# A nanobody at the surface of a bacterial DUF551 protein

The target, a bacterial DUF551 domain-containing protein: MTDWQSMETAPRDGTAIQAEIPGHGSDNIIAWMSGFADINGDDCSCWVFVEDQEPPSCWTDGVCWERNEDGERSVQPTRWKPLN

The starting nanobody: QVQLVESGGGLVQAGGSLRLSCAASGSVGSIKVAGWYRQAPGKQRELVAVIYSRGRTEYADSVEGRSTISSDNAKNTVYLQLSSLKPEDTAVYYCNANLIDLSGGITLEEYWGQGTQVTVSS

The site combined target strands carrying M33, F36, V48 and F49 with loops carrying G14, V50 and D61. The binder's CDR1 met target M33, F49 and V50, its CDR2 faced D61 and W65, and its CDR3 ran alongside G14 to A16. Numbering is sequential along each chain, with no antibody scheme applied. Every structure and effect on binding described here was computed, not measured.

## CDR1 and CDR3 around target V50

The first mutant, S to F at position 30, had lower predicted affinity than the starting design. Serine had grazed target V50, whereas phenylalanine brushed E51 and D52. Nearby, binder K32 gained contact with target V48 but lost its packing and backbone hydrogen bond with V50, suggesting that the ring disturbed CDR1.

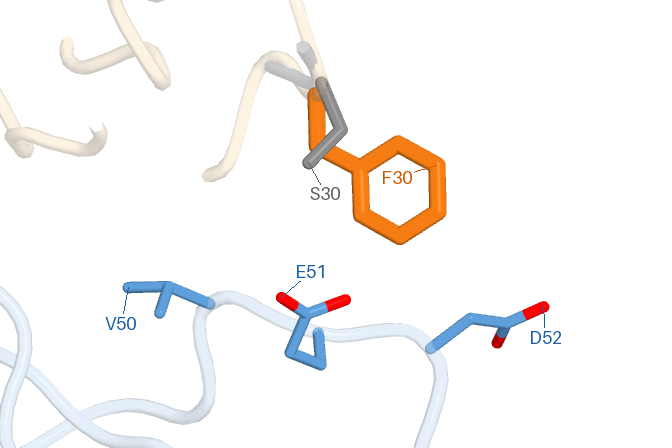
S to F at position 30 near target V50, E51 and D52, with the old side chain gray, the new one orange and target residues blue. Here and below, any dashes link polar atoms that lie close in one sampled model; the discussion ignores those that don't recur across predictions.

I to L at position 100 also underperformed in silico. Either isomer rested against target V50, but with leucine, binder K32 lost its hydrogen bond to that residue and binder R56 stopped packing against target D61.

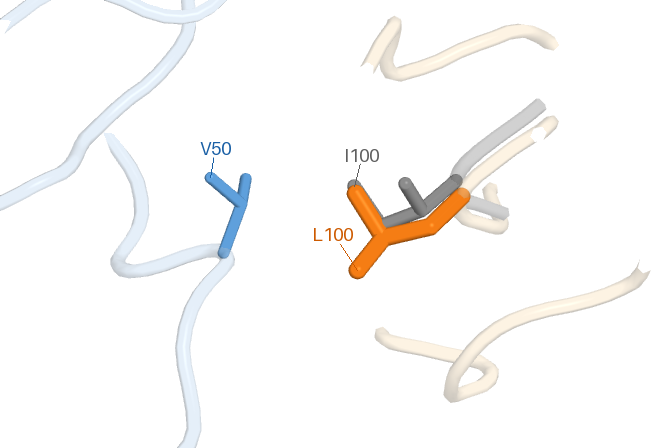
I to L at position 100 beside target V50.

Pairing K to A at position 32 with T to I at position 107 lowered predicted affinity sharply. Lysine had hydrogen-bonded to the backbone of target F49 and V50, and threonine had lain against G14. Alanine cannot make those side-chain bonds, but the mutant could not be placed reliably, and neither mutation was tested alone.

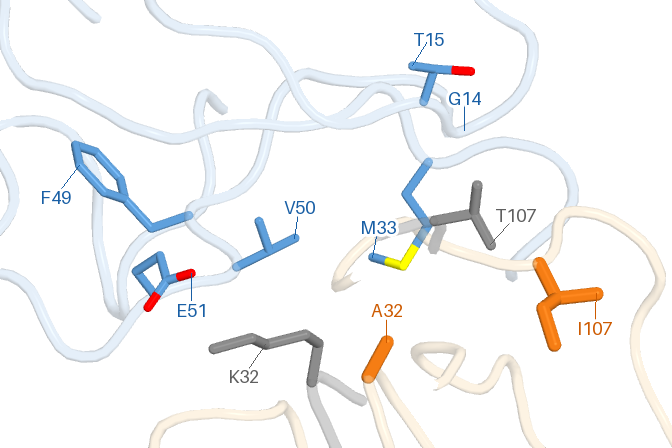
K to A at position 32 and T to I at position 107, with target G14, F49 and V50.

## The CDR2 turn and the target's G14 loop

G to R at position 55 left predicted affinity about the same, and the starting design remained the current lead. Neither residue touched the target consistently. Binder R54 lost its salt bridge to target E54 at no evident cost.

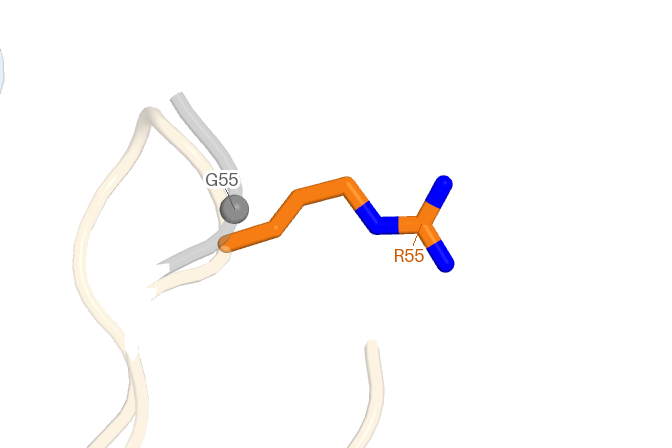
G to R at position 55, with no target residue close enough to draw.

With L to G at position 108, the binder underperformed in silico. Leucine had covered target A31 and M33 while its backbone hydrogen-bonded to that of G14. No dependable pose emerged for the mutant, though glycine plausibly sacrificed hydrophobic packing and loosened the loop.

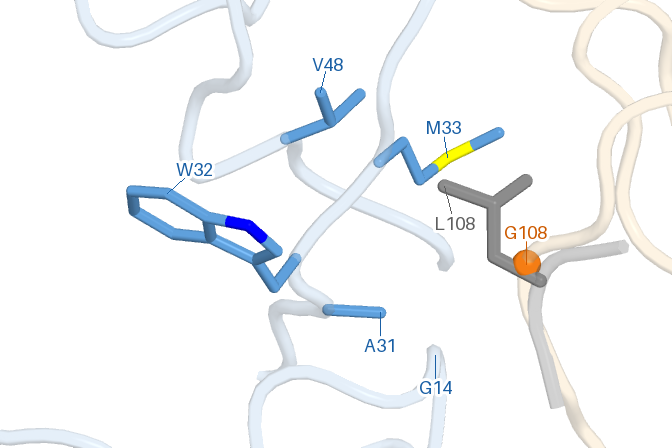
L to G at position 108 near target G14, A31 and M33.

## The patch at target M33 and F36

N to Y at position 98 raised predicted affinity, and this mutant became the current lead. Asparagine had touched only target M33. Tyrosine kept that contact, reached F36 and hydrogen-bonded to the backbone of S34, G35 and F36, while the binder's own V50 also met target F36. A ring tipped with a hydroxyl seems suited to this mix of nonpolar side chains and available backbone.

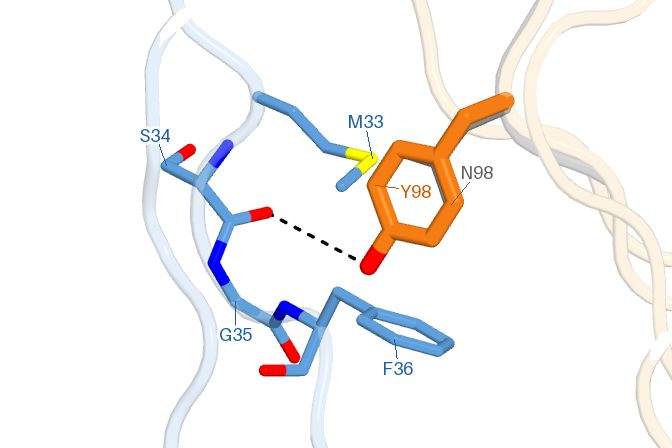
N to Y at position 98 with target M33, S34, G35 and F36.

A mutant combining V to I at position 33 and G to R at position 55 outperformed the current lead in silico, and both mutations were carried forward. Isoleucine contacted target M33 and F36, as valine had, and binder K32 gained packing against target V48. Binder R55 still had no stable partner, so fuller packing by isoleucine is a reasonable but unproven explanation.

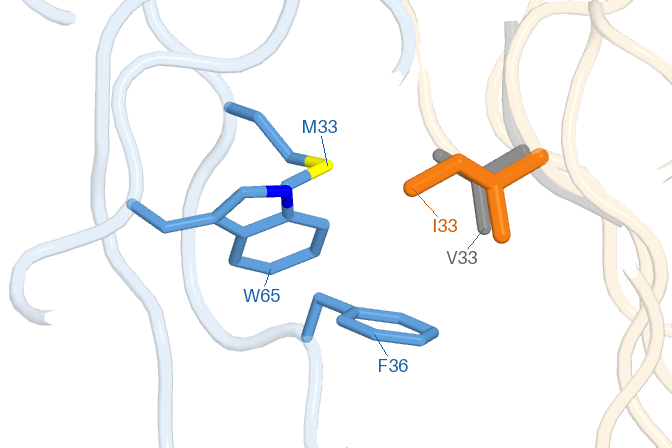
V to I at position 33 beside target M33, F36 and W65.

## The target loops bearing V50 and D61

Predicted affinity was much lower with S to F at position 30 plus Y to F at position 52. Binder F52 retained tyrosine's contacts with target F36, D61 and W65. Position 30 traded its glancing contact with target V50 for D52, binder K32 lost its hold on target V50, and binder R54 left target D61. Any cost of removing the hydroxyl could not be separated out.

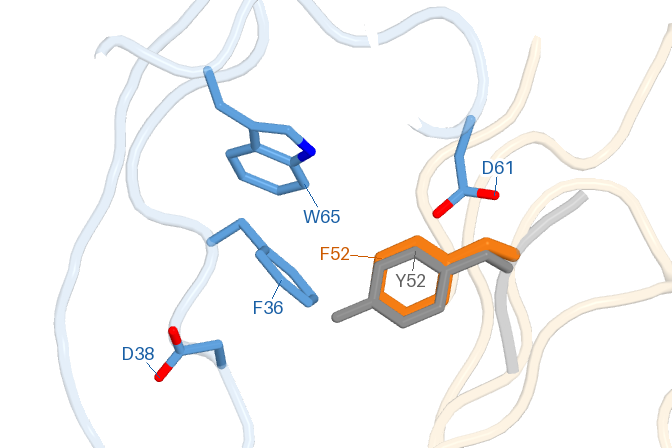
Y to F at position 52 among target F36, D61 and W65.

R to H at position 54 underperformed in silico. Arginine had spanned target P55 and D61, whereas histidine kept only D61, adding a hydrogen bond to its backbone. Binder Y98 also gained a bond to target G35. These gains may not have offset the lost reach and positive charge near an acidic surface.

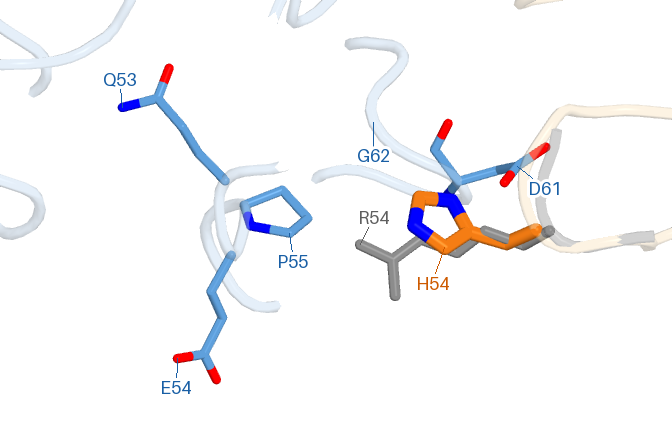
R to H at position 54 near target E54, P55 and D61.

Made alone in the current lead, S to F at position 30 gave far lower predicted affinity. Serine's light touch on target V50 gave way to no lasting contact, and binder K32 again lost its packing and hydrogen bond there. The damage therefore appeared to be indirect.

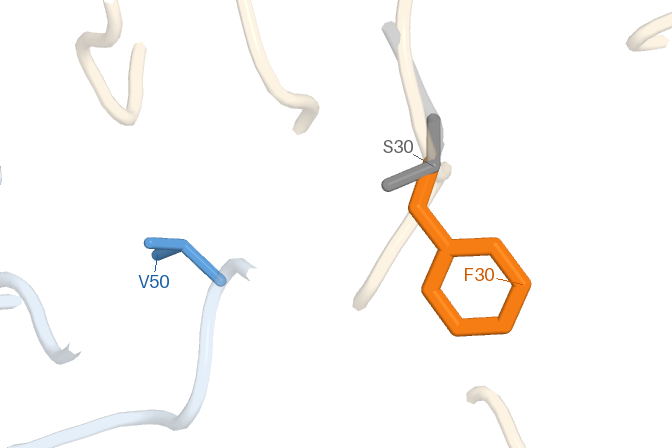
S to F at position 30 beside target V50.

Together, S to F at position 30 and R to Y at position 56 underperformed badly in silico. Binder F30 leaned on target D52, and binder K32 let go of target V50. The new tyrosine touched target D61 but could not reproduce arginine's salt bridge. Binder R55 took over that bridge, while binder Y52 lost contact with D61.

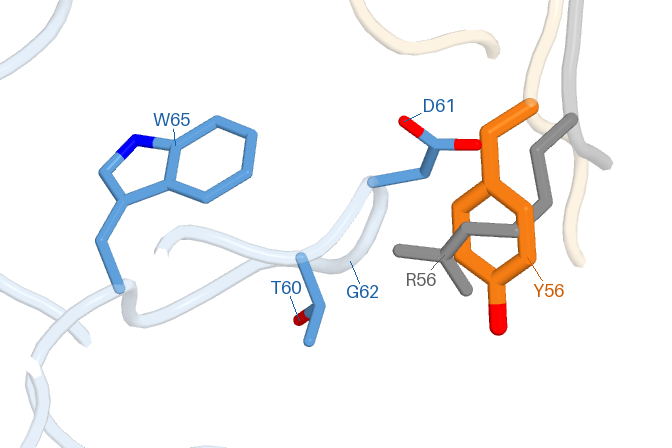
R to Y at position 56 with target T60, D61, G62 and W65.

By itself, R to Y at position 56 lowered predicted affinity. Arginine's packing and salt bridge with target D61 vanished, tyrosine found no steady partner, and binder Y52 also slipped off D61. A neutral ring was apparently a poor substitute for a cation facing this carboxylate.

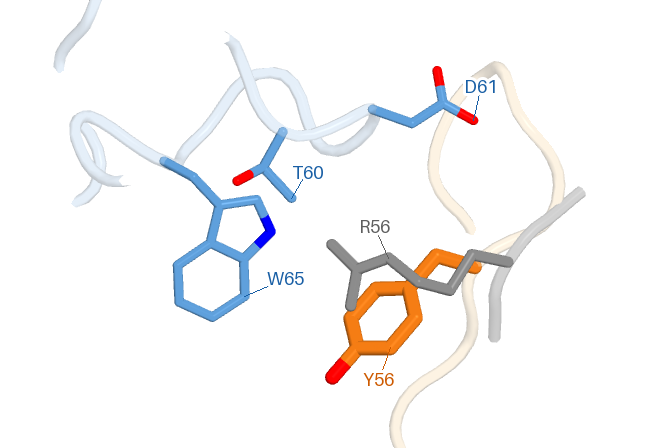
R to Y at position 56 near target T60, D61 and W65.

## Hydrophobic contacts at target V50 and M33

In the current lead, I to L at position 100 produced much lower predicted affinity. Contact with target V50 persisted, but binder K32 lost its hydrogen bond to the backbone of target F49. Side-chain branching may help position that lysine, although the contacts do not explain so large a drop.

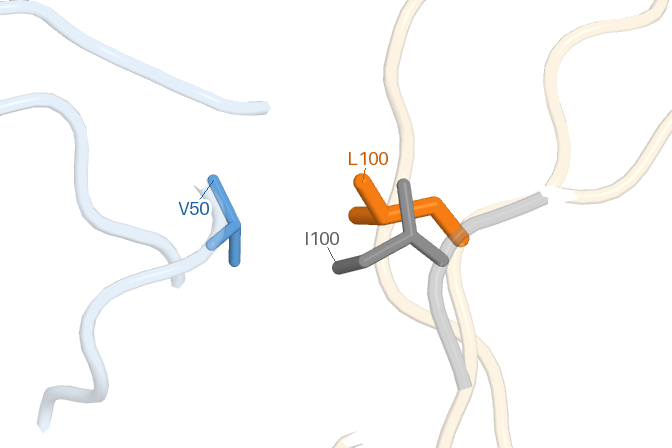
I to L at position 100 next to target V50.

The mutant carrying K to F at position 32 and Y to V at position 52 greatly underperformed in silico. Lysine had engaged target V48, F49 and V50, and tyrosine had touched F36, D61 and W65. The new arrangement was too uncertain to read, but losing both a hydrogen-bonding amine and a broad ring could account for the result.

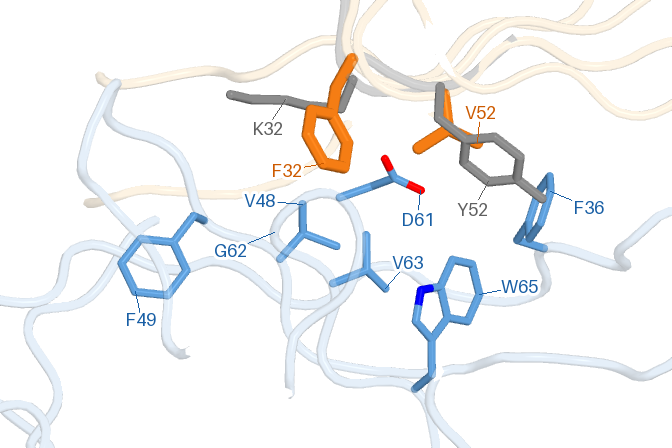
K to F at position 32 and Y to V at position 52, laid onto the earlier design's pose, with target F36, F49, D61 and W65.

Combining S to F at position 30 with I to V at position 33 sent predicted affinity far lower. Valine preserved the contacts with target M33 and F36. Position 30 shifted from target V50 to E51 and D52, and binder K32 lost target V48 and V50. The loss at target V50 echoed every other F30 mutant, leaving valine's share unclear.

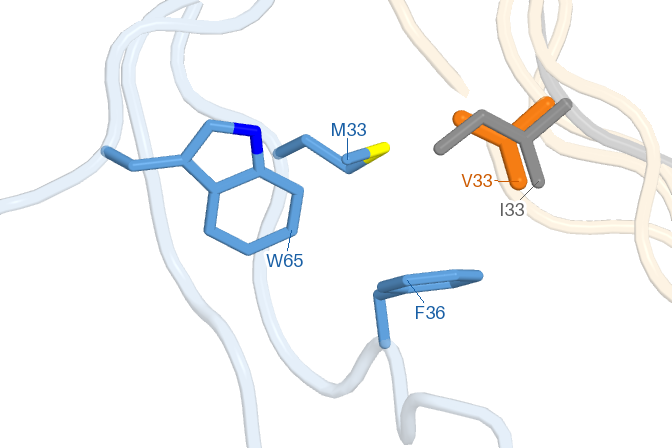
I to V at position 33 beside target M33, F36 and W65.

Y to S at position 98 with L to M at position 108 underperformed by a wide margin in silico. Serine kept target M33 but gave up F36 and tyrosine's hydrogen bonds to the target backbone. Methionine retained target M33 and the backbone bond to G14, exchanging packing at A31 and V48 for G14 and W32. Binder R54 also left target P55. Losing tyrosine probably mattered, but neither mutation was isolated.

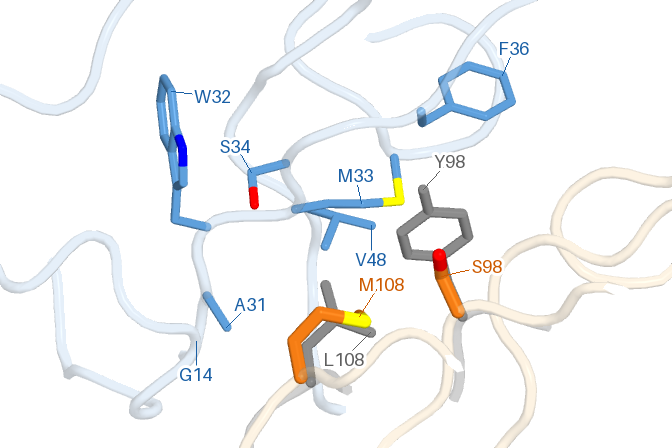
Y to S at position 98 and L to M at position 108, with target G14, A31, M33 and F36.

## The interface as a whole

The best design carried V to I at position 33, G to R at position 55 and N to Y at position 98. Its predicted affinity was far higher than the starting design's, and its interface was modelled with moderate confidence.

Its sequence: QVQLVESGGGLVQAGGSLRLSCAASGSVGSIKIAGWYRQAPGKQRELVAVIYSRRRTEYADSVEGRSTISSDNAKNTVYLQLSSLKPEDTAVYYCNAYLIDLSGGITLEEYWGQGTQVTVSS

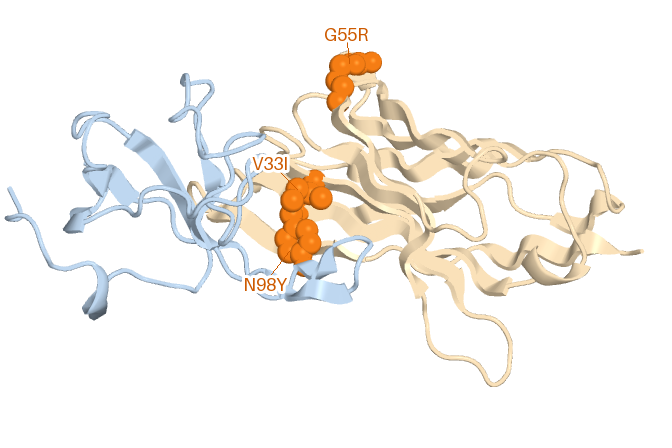
The final complex, with the target pale blue, the binder pale orange and side chains that differ from the start as orange spheres.

Against target M33 and F36, the predictions favored tyrosine at binder position 98, which both packed and hydrogen-bonded, alongside aliphatic side chains: leucine at 108 and, tentatively, isoleucine at 33. Around target V50, they favored a lysine at 32 able to reach the backbone, supported by a small serine at 30 and a beta-branched isoleucine at 100. Facing target D61, they favored arginines at 54 and 56, with tyrosine retained at 52, though that position was never changed alone. Position 55 tolerated glycine or arginine.

The predictions argued against phenylalanine at 30, leucine at 100, glycine at 108, and trading the arginines at 54 or 56 for the rings tested. A recurring warning sign was any mutation that cost binder K32 a hydrogen bond to the target backbone.